Side-chain changes in a minibinder for the ferric-uptake regulator

The target is the ferric-uptake regulator from Chrysiogenaceae.

Target sequence: MQIERALESLRKQGIKTTGKRRALLEVLGADYRFLSAKELYEALAPEYPSISFDTIYRNMGMFVKAGILETTNLEGERRFRLGRSCGQAHDDHQHYVICLGCGSSLVLPGNCPVKAMALPGNFQITGHKLEIYGYCEQCCPADGS

Starting minibinder: GLSKKERLEKVEKLMKKAGLSEKDIKDVMDKHGKKISQDIYEQIMHAIRLGMHLRRLKREGMPEKYIEENKQDVKDDYGEDMVAIVDKAIAAQ

Modelled complex:
């Protein structure tokens, strides 16, 4: 997701796009892995030497509520990433399969399965969430092989 | 969610840890305590923590413009009542 789309989404929701908030989104947009509050702090502190962890967490929570970040817990630590929203176009979102054995996440290839679903009446889809759980090749039992 | 009683206990404990006077604690509790929602609770806790953070930075020589920047953010997001709490925490011993 480009940060300009995230900033536009915040503005449409009435959220002020301060320099601090823009800087946080630029750090998140430069790296598509899940970042910790500590990593965000270290990236912002040179330009914003008065930034606190409490301020970072409050802004991350606001961005998650606004639908522009995804959050997860890795090893007991809350982390954040720019979301790949399936906004109005349905064309750039990705889904993941998650291995219950080793915890790895793999991109689900192919078209979004929700786009092909038959829905009642004139229902218009504005979003969805899809997570698939299973076992990767290394974790799958080799029973009978 | 926290109960109202739990919210009030946590706010008072943090204000004492921050070093607010008994008068300042009473003023905050009188103004906000009767109808402390989860949202107001979170704002007060943020204001106290921010004030403690800014007090430390000010003692370390952080330029006043950065102190004022953080207070303006609180004013913009939460209003003057929360700025007053930040100020009490900055001034606390």
């Amino acid at each position: 997701m480009q940060i300009e789309r995230a900033l536009e989404s915040l503005r449409k929701q009435g959220i002020k796009t301060t320099g601090k908030r823009r800087a946080l989104l630029e750090v998140l947009g430069a790296d598509y892995r899940f970042l910790s509050a500590k990593e965000l702090y270290e990236a912002l502190a040179p330009e914003y030497p008065s930034i606190s962890f409490d301020t970072i967490y409050r802004n991350m929570g606001m961005f998650v509520k606004a639908g522009i970040l995804e959050t997860t817990n890795l090893e007991g630590e809350r982390r954040f990433r720019l979301g790949r929203s399936c906004g109005q176009a349905h064309d750039d979102h990705q889904h993941y399969v998650i291995c219950l054995g080793c915890g790895s996440s793999l991109v689900l290839p192919g078209n979004c399965p929700v786009k092909a679903m038959a829905l009642p009446g004139n229902f218009q889809i504005t979003g969805h969430k899809l997570e698939i759980y299973g076992y990767c090749e290394q974790c799958c039992p080799a029973d009978g092989s | 969610g926290l109960s109202k009683k739990e919210r009030l206990e946590k706010v008072e404990k943090l204000m004492k840890k921050a070093g607010l006077s008994e008068k300042d604690i009473k003023d905050v509790m009188d103004k906000h305590g009767k109808k402390i929602s989860q949202d107001i609770y979170e704002q007060i806790m943020h204001a106290i923590r921010l004030g403690m953070h800014l007090r430390r930075l000010k003692r370390e020589g952080m330029p006043e413009k950065y102190i004022e920047e953080n207070k303006q953010d609180v004013k913009d997001d939460y209003g003057e009542d929360m700025v007053a709490i930040v100020d009490k925490a900055i001034a606390a011993q």

All structures and all shifts in binding described here are computational predictions, and none has been confirmed by measurement.

The first candidate is E69I, and its predicted effect on binding is neutral. E69, on the binder's fourth helix, only grazes target Y48 and S50, and isoleucine just brushes target K20. Elsewhere, binder N70 gains a hydrogen bond to K20 and binder D76 settles against target K16, without a net benefit. Position 69 appears too peripheral for a hydrophobic side chain to pay off, and the starting design remains the running best.

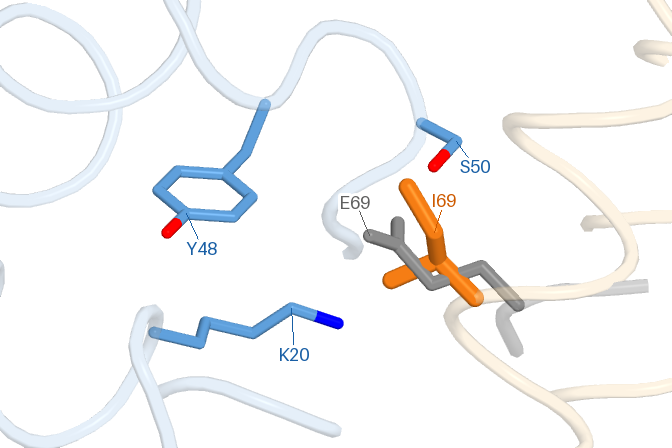
E69I near target K20, Y48 and S50, with the old side chain in gray, the new one in orange and target residues in blue. Here and below, any dashes link polar atoms that lie close in one sampled model; the text counts only contacts that most of the models share.

Next is N70T, which on this prediction would make binding weaker. N70, also on the fourth helix, hydrogen-bonds to S50 in a target loop, and with threonine the binder has no reliable placement. Threonine can form hydrogen bonds too, but it is shorter and branches close to the backbone, so its hydroxyl may not reach the same partner. N70 stays.

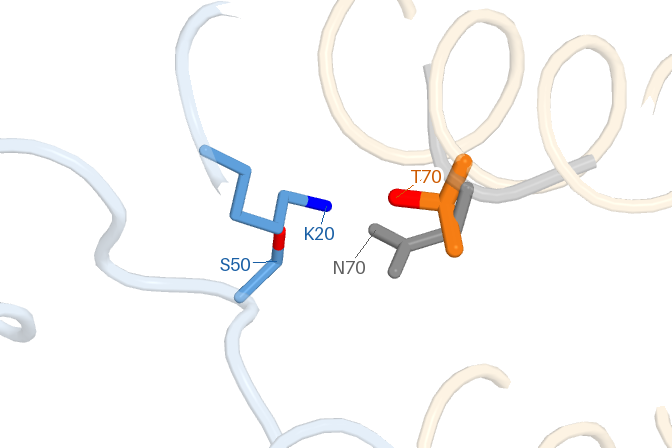
N70T laid onto the earlier design's pose, with target K20 and S50.

With H46R, predicted binding is diminished. H46, on the binder's third helix, hydrogen-bonds to target D54 and lies against D54, T55 and R58 on a target helix. The arginine version cannot be placed with confidence. Although arginine could in principle pair with D54, it replaces a compact ring with a long chain and brings positive charge near R58, either of which may count against it.

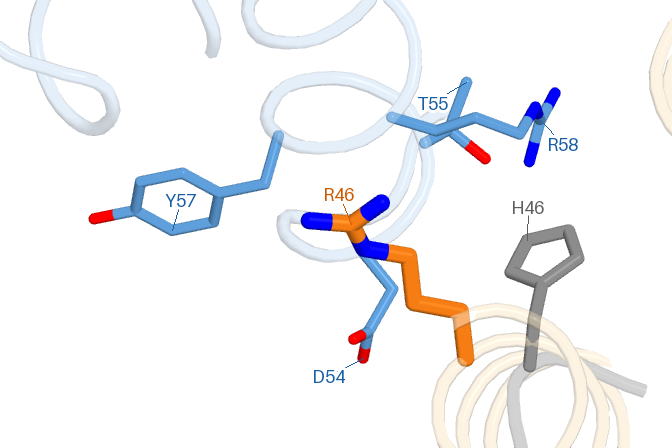
H46R with target D54, T55, Y57 and R58.

When it comes to H46Q, modelled binding gets worse. Glutamine is uncharged and can mimic some of histidine's hydrogen bonding, yet the arrangement of the complex becomes uncertain. This suggests that a polar group for target D54 is not enough, and that the ring's fit against T55 and R58 matters.

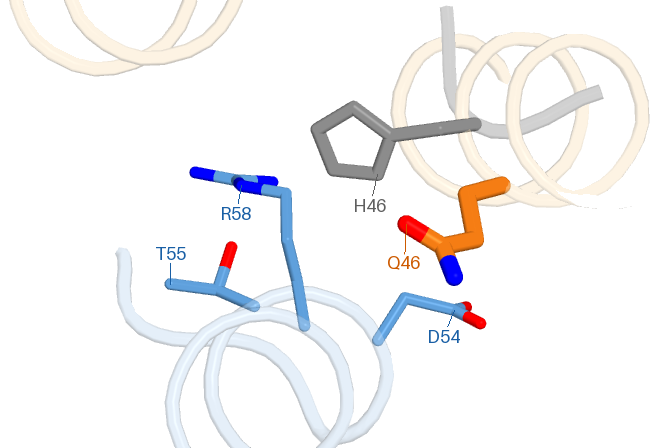
H46Q with target D54, T55 and R58.

The predicted effect of H46K is negative. Lysine offers a positive charge to target D54, but no dependable binding geometry emerges. Like arginine and glutamine, it is flexible and lacks a ring, so it probably makes a poor substitute for histidine's packing surface. The running best keeps H46.

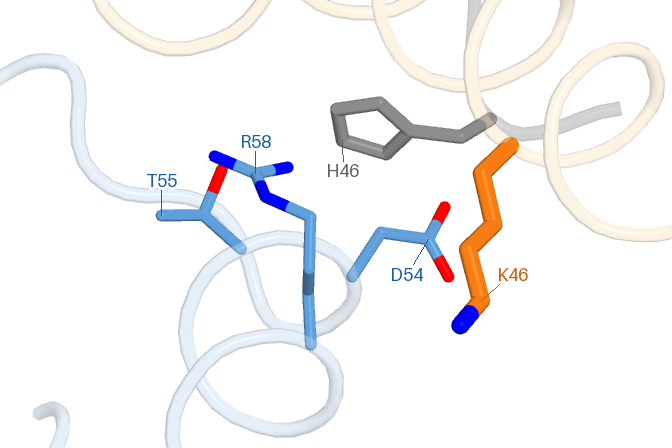
H46K with target D54, T55 and R58.

H53E would make binding much weaker, according to the prediction. H53, farther along the binder's third helix, hydrogen-bonds to the backbone of target S50 and rests against S52. With glutamate, the model finds no convincing pose. A carboxylate cannot donate a hydrogen bond as histidine can, and it may also be unwelcome so near the acidic target D54. The change is dropped.

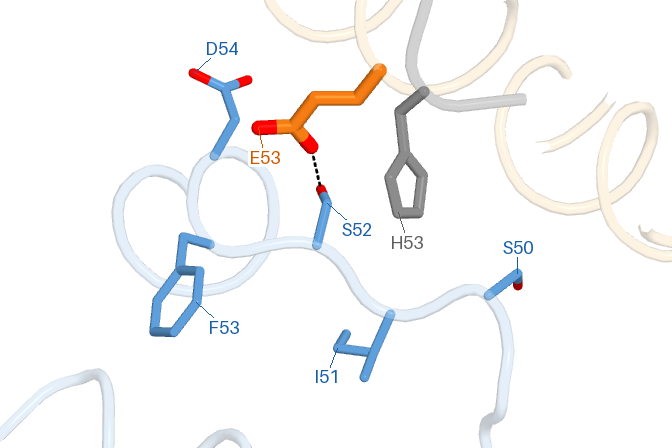
H53E with target S50, I51, S52, F53 and D54.

For Y66K, computed binding is diminished. Y66, on the binder's fourth helix, sits against target P49, and the lysine version has no well-defined position on the target. Aromatic rings stack well on proline, and a narrow, charged chain is unlikely to cover it in the same way. Tyrosine is retained.

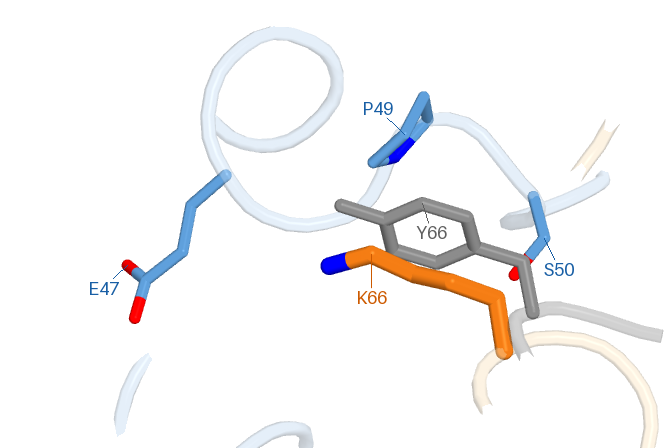
Y66K with target E47, P49 and S50.

As for D76G, predicted binding stays about where it was. D76, on the fourth helix, forms a salt bridge with target K16, whereas glycine hardly touches that lysine. The salt bridge therefore seems dispensable, perhaps because water competes well for charges on a flexible loop. With nothing gained, the running best keeps D76.

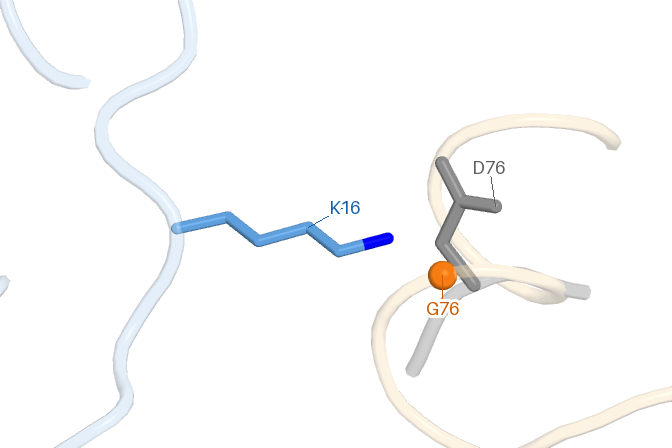
D76G with target K16.

The computed effect of E42G is neutral. E42, on the binder's third helix, makes only glancing contact with target R58, and the same is true of glycine. Opposite charges in the same neighborhood do not necessarily form a useful pair, and this glutamate apparently contributes little. The change is not carried forward.

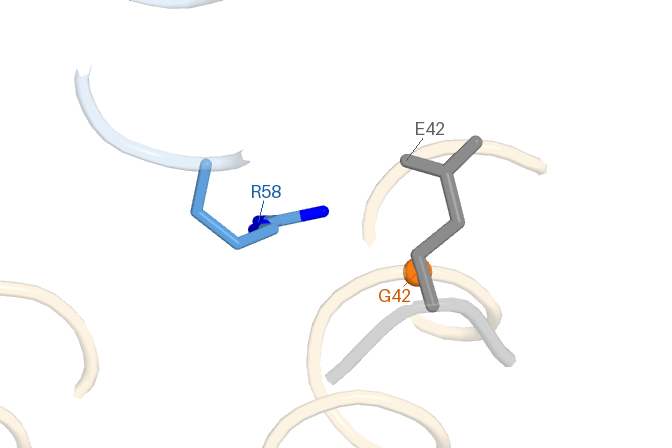
E42G with target R58.

On this prediction, H53I would make binding far weaker. Isoleucine has no polar group to replace histidine's hydrogen bond to the target S50 backbone, and the complex loses its clear pose. Since neither an acidic nor a hydrophobic replacement serves, the likely requirement is histidine's pairing of a hydrogen-bond donor with a flat ring that fits against target S52. H53 stays.

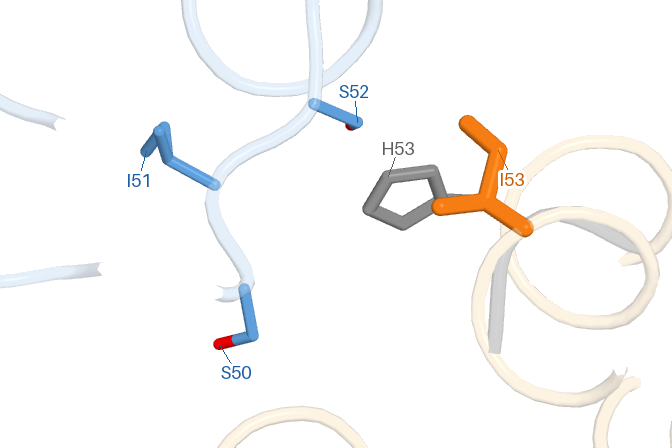
H53I laid onto the earlier design's pose, with target S50, I51 and S52.

With D73S, predicted binding is greatly diminished. D73, on the binder's fourth helix, forms a salt bridge with target K20. Serine is shorter and uncharged, and it leaves the binder's placement in doubt. In contrast to the pair between binder D76 and target K16, this one appears central to the interface, so salt bridges need to be judged individually. The aspartate is kept.

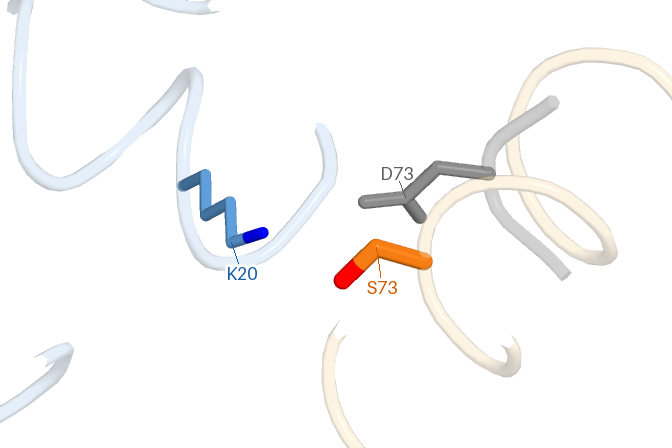
D73S with target K20.

When it comes to L57V, modelled binding gets worse. L57, on the third helix, presses against target S50, and no trustworthy pose is found with valine. The change looks conservative, but valine has less reach and is less comfortable in a helix, so it may leave a gap against the target loop. Leucine remains.

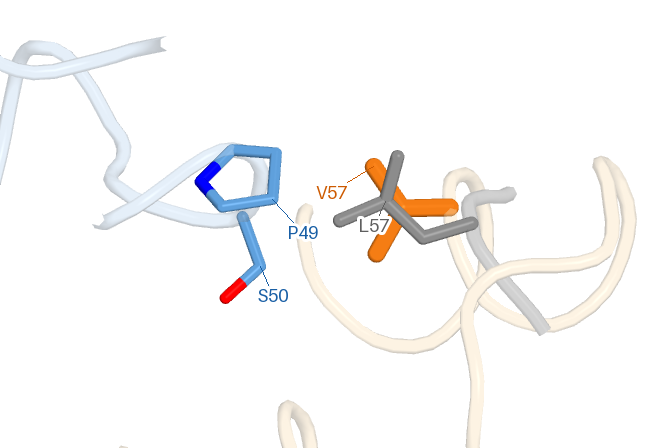
L57V with target P49 and S50.

The predicted effect of H46F is strongly positive. Phenylalanine gives up histidine's hydrogen bond to target D54 while still lying against D54, T55 and R58. Its larger, nonpolar ring plausibly covers the threonine and the arginine side chain better, and costs less to pull out of water. Together with the arginine, glutamine and lysine results, this points to ring packing as the main job of position 46. This candidate becomes the running best.

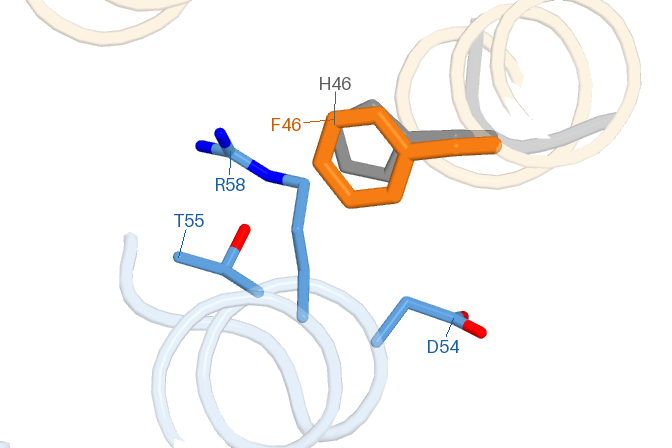
H46F with target D54, T55 and R58.

Made on that new background, F46V would leave binding much weaker in the prediction. Where phenylalanine spans target D54, T55 and R58, valine only skims R58. Hydrophobic character alone is evidently insufficient, and the side chain seems to need the reach and breadth of a ring. F46 is kept.

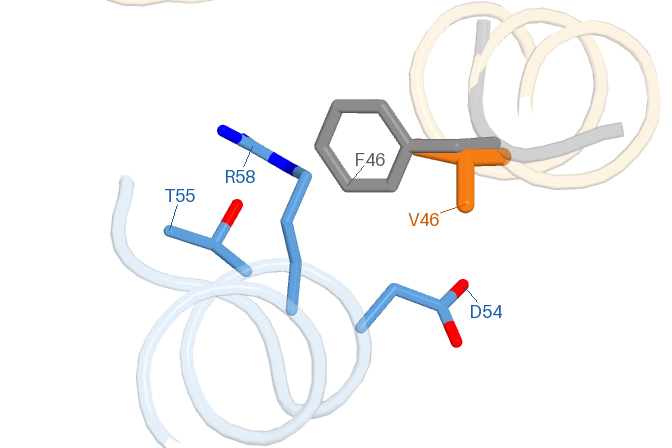
F46V with target D54, T55 and R58.

For E69D, computed binding is essentially preserved. In the running best, E69 lightly brushes target K20, Y48 and S50, and the shorter aspartate makes no lasting contact with the target. As with isoleucine earlier, the identity of this residue seems to matter little. The running best is unchanged.

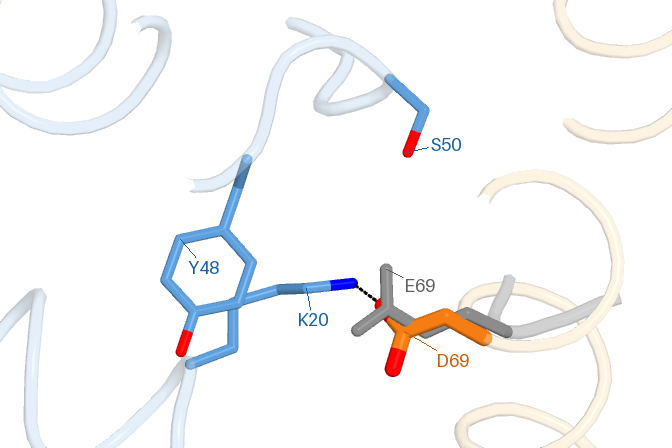
E69D with target K20, Y48 and S50.

Turning to D73Q, predicted binding gets far worse. Glutamine is polar and longer than aspartate, but it cannot form the salt bridge with target K20, and the binder no longer takes up a definite position. A short neutral residue and a longer one have now both fared badly here, which suggests that the negative charge is what counts. D73 stays.

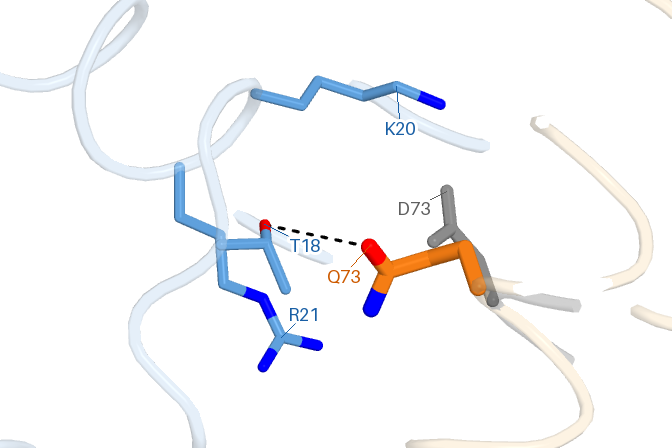
D73Q with target T18, K20 and R21.

The modelled effect of N70D is positive. Aspartate has nearly the same shape as asparagine and keeps the hydrogen bond to target S50, while its charge adds a salt bridge with target K20. Binder M62, in the loop between the third and fourth helices, also comes to rest against S50. The gain probably comes from adding charge while preserving a geometry that threonine could not offer. N70D joins H46F in the running best.

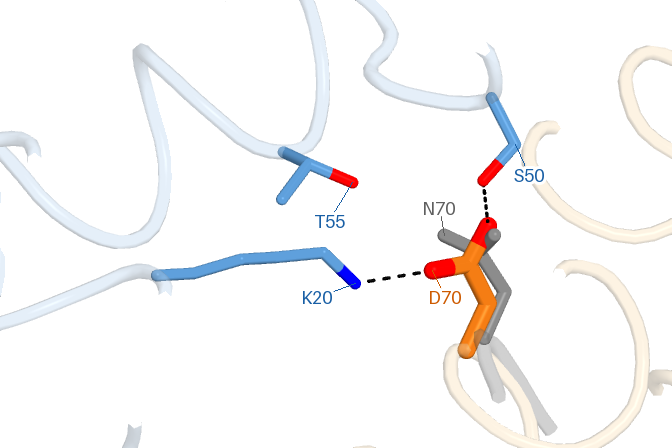
N70D with target K20, S50 and T55.

On this prediction, K10R would make binding about the same. Position 10 lies on the binder's first helix, where neither lysine nor arginine makes steady contact with the target. Exchanging one positive residue for another away from the interface would be expected to do little, and the change is not adopted.

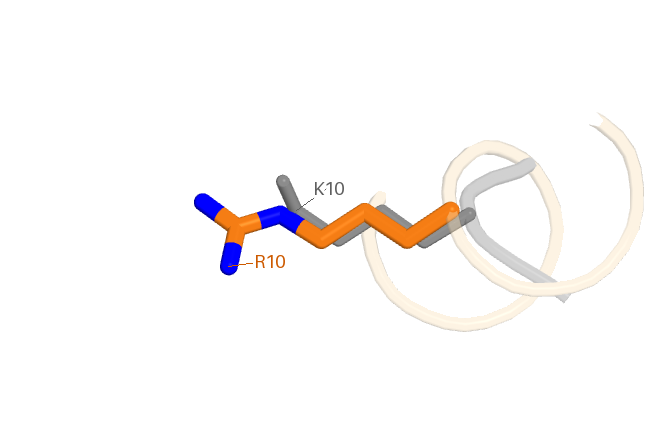
K10R, with no target residue close enough to be drawn.

The best design overall is H46F+N70D. It is predicted to bind far better than the starting design, and its interface is modelled with confidence.

Final sequence: GLSKKERLEKVEKLMKKAGLSEKDIKDVMDKHGKKISQDIYEQIMFAIRLGMHLRRLKREGMPEKYIEEDKQDVKDDYGEDMVAIVDKAIAAQ

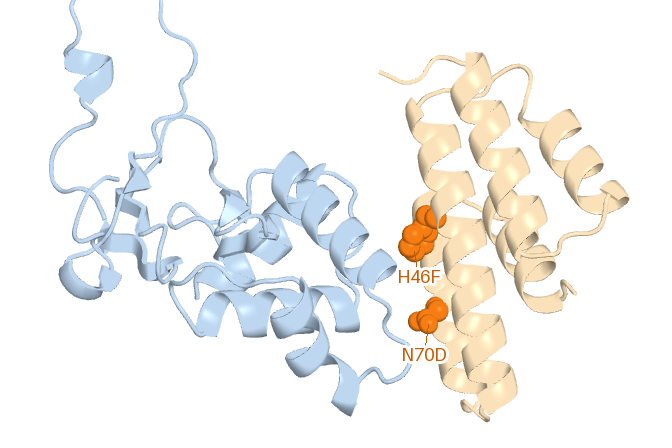
The whole final complex, with the target in pale blue, the binder in pale orange and the changed side chains, F46 and D70, as orange spheres.

For this target, the predictions favor an aromatic ring at binder position 46, laid across target D54, T55 and R58. Phenylalanine does best among the residues tried, while flexible polar side chains and the small valine are ones to avoid. Along the target loop from P49 to S52, they favor histidine at 53 for its backbone hydrogen bond, leucine at 57 for its reach to S50, and tyrosine at 66 against P49. Glutamate or isoleucine at 53, valine at 57 and lysine at 66 all weaken predicted binding.

The predictions also favor negative charge facing target K20, supplied by aspartates at binder positions 70 and 73, with D70 also hydrogen-bonding to target S50. Neutral replacements at 73 and threonine at 70 are best avoided. In the final model, binder R49 pairs with target D54, binder D77 pairs with target R21 and R58, binder Y78 lies against R58, and binder M62 touches target P49 and S50, although none of these binder residues was varied, so their importance is untested. Binder positions 10, 42, 69 and 76 tolerate the changes tried and show no predicted gain from them.